# Mutating a minibinder against a DUF305 protein

A histidine, set in a helix among methionines, was the most distinctive residue of the site. The target was a DUF305 domain-containing protein from Acidiphilium, possibly a single domain of it, and the binder was an 83-residue minibinder. All structures and binding outcomes here were computed, not measured.

Target sequence: MMQAMDHMDHAMAAAPMNGDPDHDFLSMMIPHHQGAIEMAKLILLYGKNVHIRNLAEGIIAEQENEIQIMRHWLAMMPPVTHP

Starting binder: SRRRALREARRERRELEAIRERLEPISPIFVAVVDADKRILDRGLEALEAVPDDEEDEDEVIFALALIIFLARFVIRPLRRYA

The two are predicted to dock like this:
């Protein structure tokens, strides 16, 4: 869990920012969701309870779907202005 | 303990609802992401509450509750600057 949180923290700090609240939120939420997927995968690697493992699989699938939607929203936003 | 972790997860879920209400006039994208995460948190809490109180499963339940708390907290924290 600690490594996944560290990777998430670094990815969120490196997320592209342009000052638009919607853009900046989505850019941070993608690596946040990726971190949640990593932690859910630890449940699948080490967990034994079938109901908790089923929950982890559901979380992974839903978080991956949300990432796709958020990437789509970012792609439809006005371009980030960088020199 | 499991009961303490469950209370904390429920507290974070309530905080997510409160911040959602404050963000509704500000950004539909913020609300859409929050609503998707609320669904995951509600299903997760329901599933984890249903796991029998068994010493063998307690560490797995607590770890899964930590994931639920992580999901809620790391959405709430970035949004506070906008609400």
């Amino acid at each position: 869990m600690m490594q996944a949180m560290d990777h998430m923290d670094h990815a969120m700090a490196a997320a592209p920012m342009n000052g638009d609240p919607d853009h900046d939120f989505l850019s941070m939420m993608i690596p946040h969701h990726q971190g949640a997927i990593e932690m859910a995968k630890l449940i699948l690697l080490y967990g034994k309870n079938v109901h908790i493992r089923n929950l982890a699989e559901g979380i992974i699938a839903e978080q991956e779907n949300e990432i796709q939607i958020m990437r789509h929203w970012l792609a439809m936003m006005p371009p980030v202005t960088h020199p | 303990s499991r009961r303490r972790a469950l209370r904390e997860a429920r507290r974070e879920r309530r905080e997510l609802e409160a911040i959602r209400e404050r963000l509704e006039p500000i950004s539909p994208i913020f609300v859409a992401v929050v609503d998707a995460d609320k669904r995951i948190l509600d299903r997760g809490l329901e599933a984890l509450e249903a796991v029998p109180d068994d010493e063998e499963d307690e560490d797995e339940v607590i770890f899964a509750l930590a994931l639920i708390i992580f999901l809620a907290r790391f959405v709430i924290r970035p949004l506070r600057r906008y609400a």

The binder's second helix ran past target F25, E62 and L55, while its third faced that histidine, H32, and target M5, M8 and M39. Each variant was compared with the parent sequence, meaning the best design up to that point. Mutations always refer to the binder.

## F30M

The F30M variant was predicted to bind the target more tightly than the parent sequence. In the second helix, methionine lay against target P21 and F25, just as phenylalanine had, and binder V33 newly reached target M70. A flexible chain may have fitted this hydrophobic spot better than a rigid ring. The mutation was carried forward.

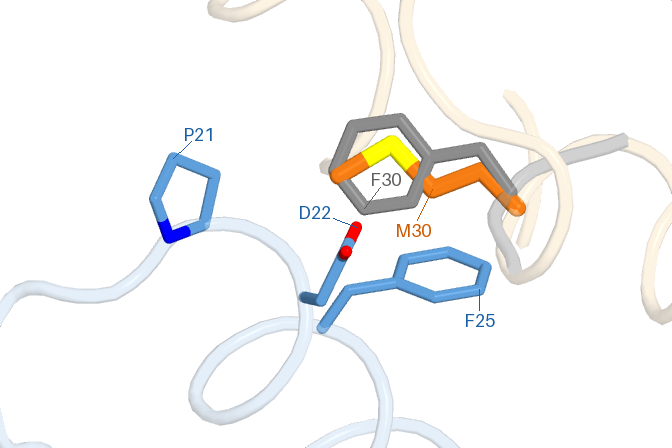
F30M beside target P21, D22 and F25, with the old side chain in gray, the new one in orange and target residues in blue. Here and below, any dashes link polar atoms that lie close in one sampled model; the discussion ignores those that don't recur across predictions.

## G44Y

Modeling suggested that, upon G44Y, the binder lost affinity. Glycine in the second helix had only grazed target L55, whereas tyrosine pressed against L55 and I59. However, contacts with target M1, A36 and I52 disappeared elsewhere, so the ring may have wedged the partners apart. It was not kept.

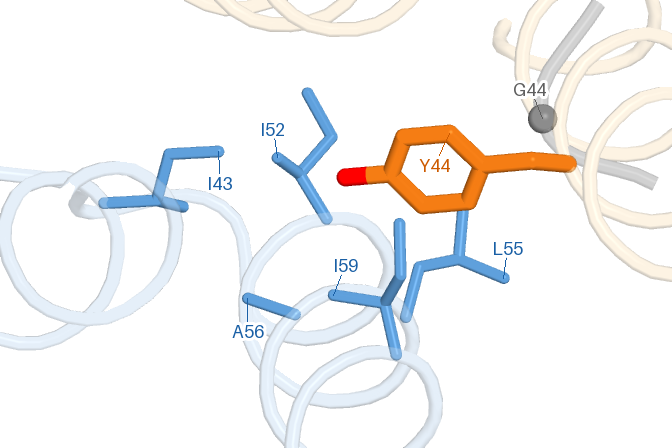
G44Y with target I43, L55 and I59.

## I40Y and F63W

The expected effect of I40Y with F63W on affinity was detrimental. Tyrosine in the second helix met target I59 and E62, as isoleucine had. Tryptophan in the third kept target M1 and I43 but lost L42. Neither larger side chain found a new partner, though the cost could not be assigned to either alone. Both were dropped.

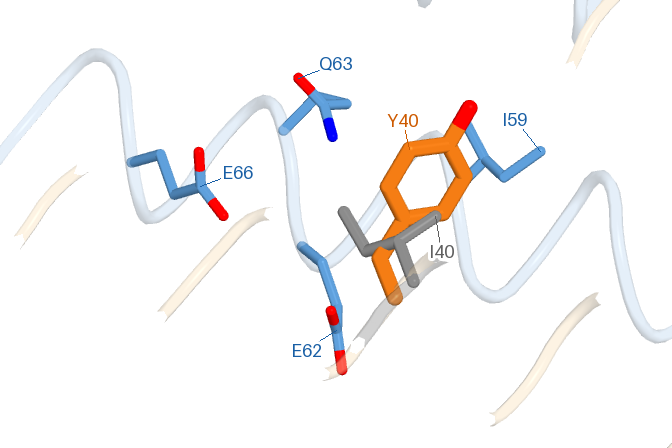
I40Y with target I59, E62 and E66.

## V33T and L48F

I'd call V33T with L48F a heavy loser for predicted binding. Threonine kept valine's contact with target F25 but lost M70, while phenylalanine touched target I52 and L55, as leucine had. A hydroxyl in a nonpolar patch or a cramped ring, both in the second helix, could have been responsible. The parent sequence stayed.

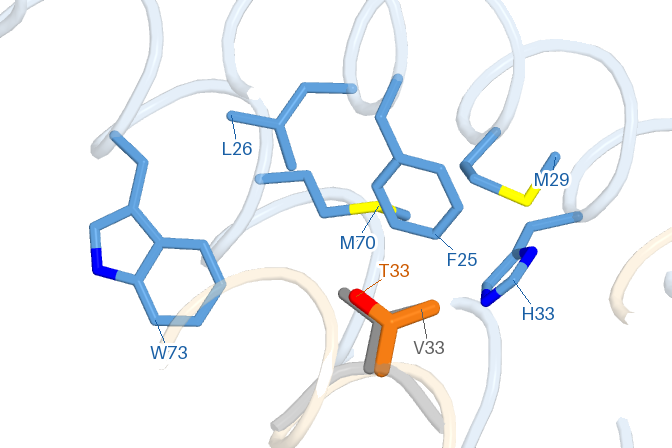
V33T with target F25, M29 and M70.

## M30F and D57N

With M30F and D57N, the complex was predicted to be less tight than with the parent sequence. Phenylalanine returned to target P21 and F25, and binder V33 lost target M70. Asparagine in the third helix preserved aspartate's hydrogen bond to target N49. Undoing F30M could account for the loss, leaving the effect of D57N unknown. Neither was kept.

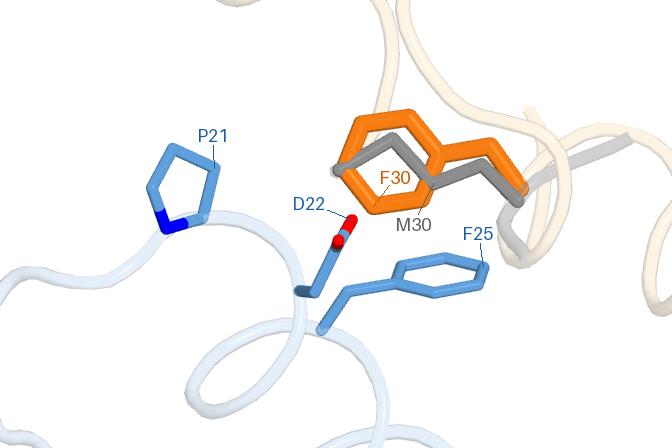
M30F with target P21, D22 and F25.

## F70R

Modeling suggested that the binder retained about the same affinity upon F70R. Phenylalanine in the third helix had touched target M5, M8, H32, G35, A36 and M39, of which arginine kept only M39. The contacts did not explain why so much packing could be given up, but the ring appeared dispensable. The parent sequence was unchanged.

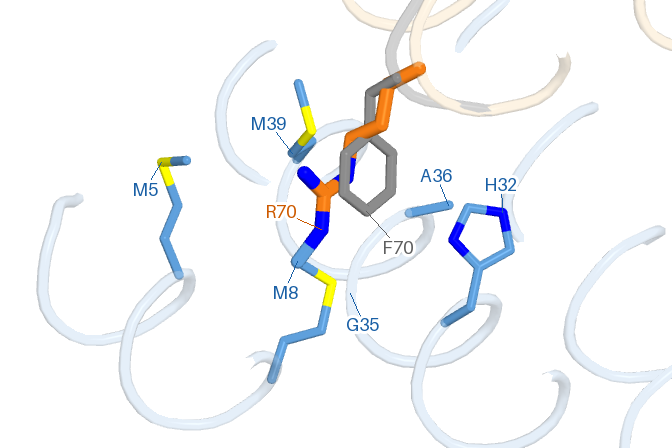
F70R with target M5, M8, H32 and M39.

## E60K and L67F

The predicted effect of E60K with L67F on affinity was severely detrimental. In the parent's third helix, E60 had hydrogen-bonded to the backbone of target K48 and N49, and L67 had nestled against target A36, M39, A40 and I59. The variant could not be placed reliably on the target. Charge reversal beside a lysine and crowding at the leucine's site were both plausible causes. The pair was discarded.

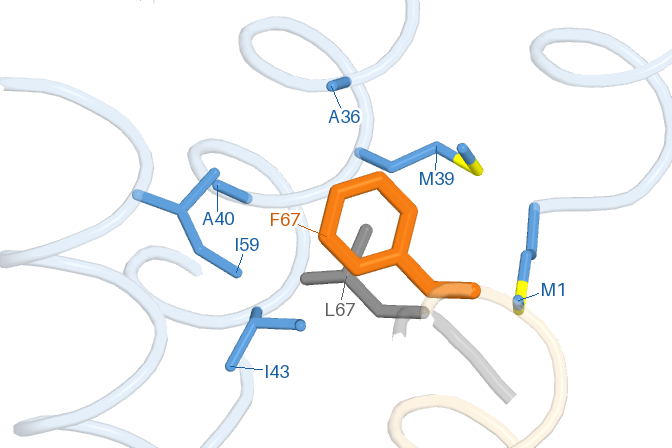
L67F with target A36, M39, A40 and I59.

## F74G

I'd call F74G a big winner for predicted binding. Phenylalanine in the third helix had rested on target M8 and H32, while glycine only brushed target M12, M29 and H32. Binder P78 gained target F25, and binder D37 no longer sat near the like-charged target E66. Glycine usually destabilizes a helix, but removing the ring may have let this one settle better against the target. This variant became the parent sequence.

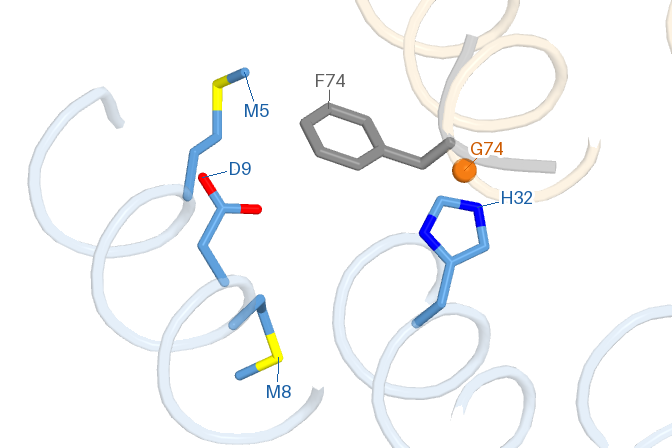
F74G with target M5, M8 and H32.

## L79E

The L79E variant was predicted to bind less tightly than the parent sequence. Leucine, late in the third helix, had leaned on target F25; glutamate made no lasting contact, and binder P78 lost target M28. A carboxylate probably offered the aromatic face little to replace hydrophobic packing. Leucine stayed.

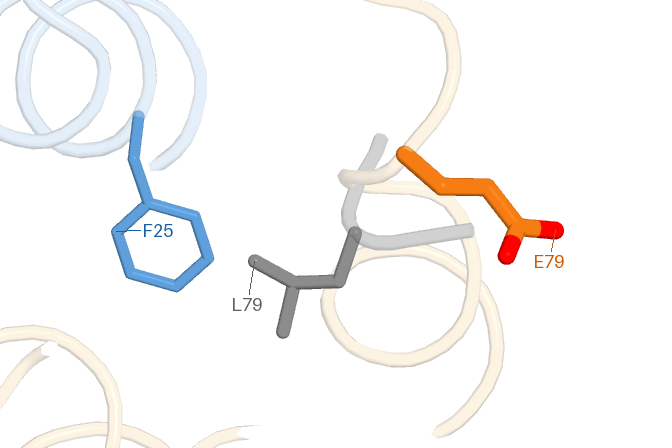
L79E with target F25.

## I40T and F70I

Modeling suggested that, upon I40T and F70I, the binder gained affinity. At position 40, threonine traded isoleucine's packing on target I59 and E62 for a hydrogen bond to E62. At position 70, isoleucine touched target M5, M8 and M39, where the ring in this parent had touched H32, G35, A36 and M39; a backbone hydrogen bond to H32 persisted. Hydroxyls suit carboxylates and aliphatic chains suit methionines, so either mutation could have helped. Both were carried forward.

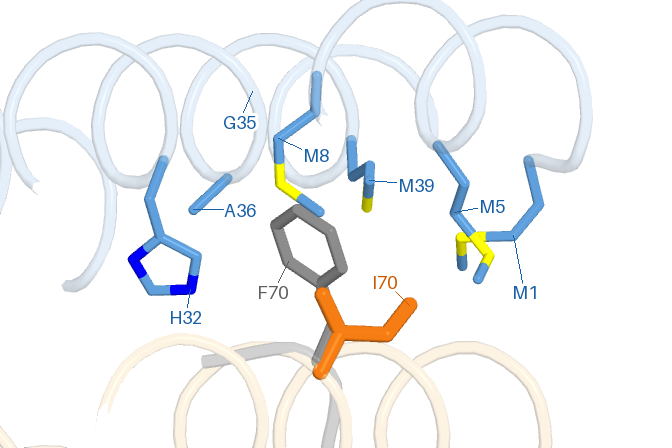
F70I with target M5, M8, H32 and M39.

## F63M

Essentially no effect on affinity was expected from F63M. Phenylalanine had covered target M1, L42 and I43, while methionine kept only M1. Binder L67 picked up target I43, perhaps making up the difference. The parent sequence stayed.

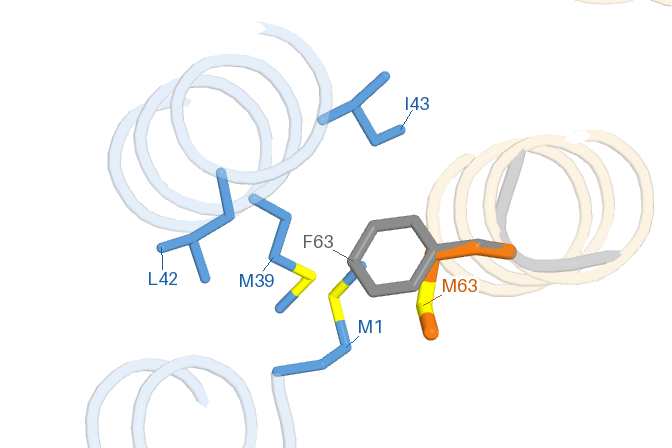
F63M with target M1, L42 and I43.

## F63E and G74L

I'd call F63E with G74L a loser for predicted binding. Glutamate gave up target L42 and I43 and scarcely reached M1. Leucine filled the space glycine had left, meeting target M8 and H32 and forming a backbone hydrogen bond to H32, but binder I70 lost target M8. Renewed crowding at position 74 would fit the F74G result, although the new charge might also have mattered. Both were dropped.

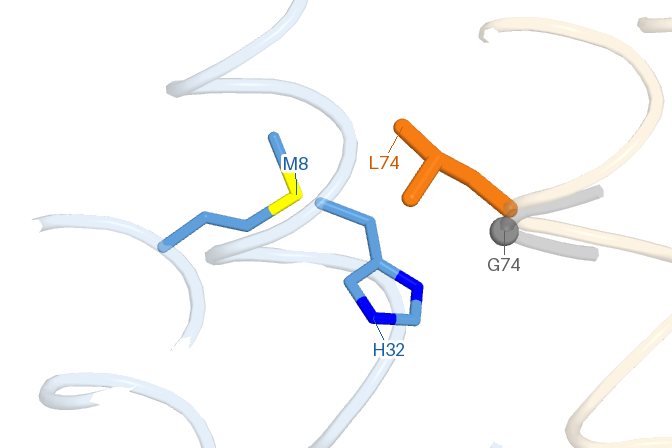
G74L with target M8 and H32.

## T40I and G74F

The complex carrying T40I and G74F was predicted to be far weaker than that of the parent sequence. Isoleucine regained packing on target I59 and E62 but gave up the hydrogen bond to E62. The restored ring lay against target M8, D9 and M12, and binder I70 lost its backbone bond to target H32. Bulk at position 74 again accompanied a loss, though these reversions were not separated. Neither was kept.

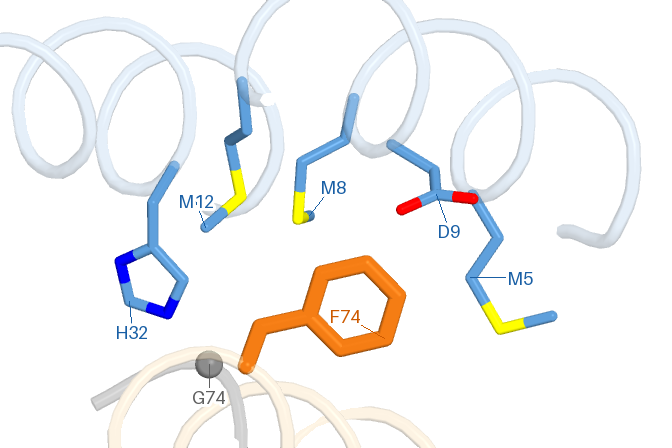
G74F with target M8, D9, M12 and H32.

## G44W

Modeling suggested that G44W cost the binder affinity. Where glycine had skimmed target L55, tryptophan spread across target I43, L55, A56 and I59, while binder V51 lost target I52. As with tyrosine, a large ring may have disturbed the surrounding fit despite its added contacts. Glycine stayed.

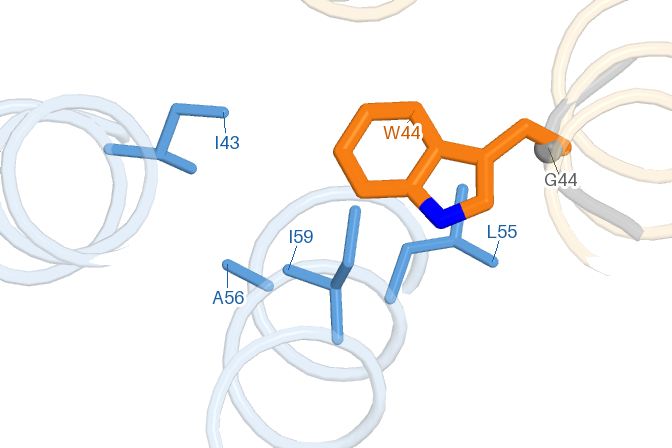
G44W with target I43, L55, A56 and I59.

## Y82V

The computed effect of Y82V on affinity was strongly detrimental. Tyrosine, at the end of the third helix, had rested on target P21; valine touched P21 and D24, and binder D37 again approached target E66. Aromatic rings stack well on proline, so losing one may have mattered, but the contacts only partly explained so large a drop. Tyrosine was retained.

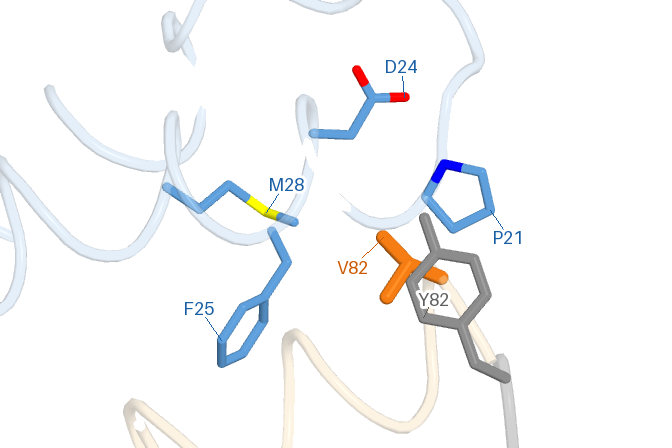
Y82V with target P21, D24, F25 and M28, the old binder overlaid on the new pose.

## F63G

I'd call F63G about neutral for predicted binding. Glycine lost target L42 and I43 and kept only a glancing touch on M1, while binder L67 again took up target I43. Together with F63M, this suggested that the ring contributed little on balance. The parent sequence stayed.

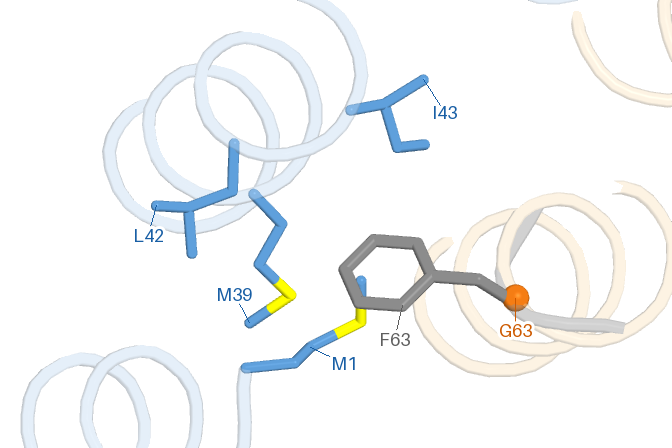
F63G with target M1, L42 and I43.

## The final design and the target's preferences

The best design carried F30M, I40T, F70I and F74G. It was predicted to bind far better than the starting binder, with a confidently modeled interface.

Final binder: SRRRALREARRERRELEAIRERLEPISPIMVAVVDADKRTLDRGLEALEAVPDDEEDEDEVIFALALIIILARGVIRPLRRYA

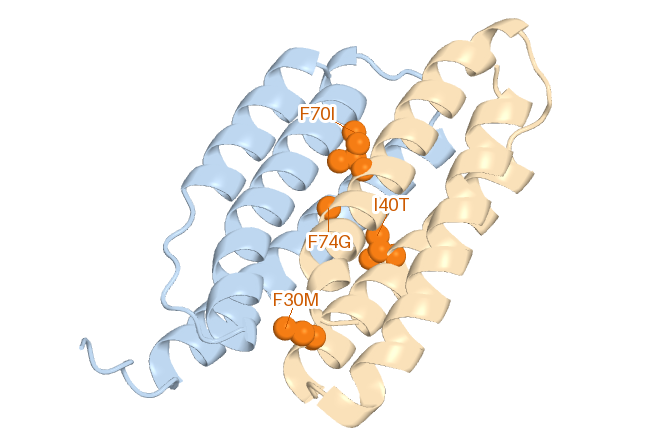
The final complex, with the target in pale blue, the binder in pale orange and side chains that differ from the start as orange spheres.

The predictions favored nonpolar cover for target P21 and F25: methionine at binder position 30, leucine at 79 and tyrosine at 82. Opposite target H32 they favored leaving room, with glycine at 74 giving the largest gain. They also preferred, as a pair, threonine at 40 for target E62 and isoleucine at 70 for the methionine cluster, although an earlier parent had tolerated arginine at 70.

Binder V33, L48 and L67 supplied further hydrophobic packing, and E60 held the target's K48–N49 backbone. Mutating these residues in pairs sharply weakened predicted binding, so they were best left alone. The salt bridge from binder R43 to target E62 was also present but never probed. Position 63 accepted methionine or glycine.

The predictions argued against large rings at binder position 44, bulk at 74, glutamate at 79 and valine at 82. Across this surface, they favored side chains that fitted the available space over those that simply touched more of the target.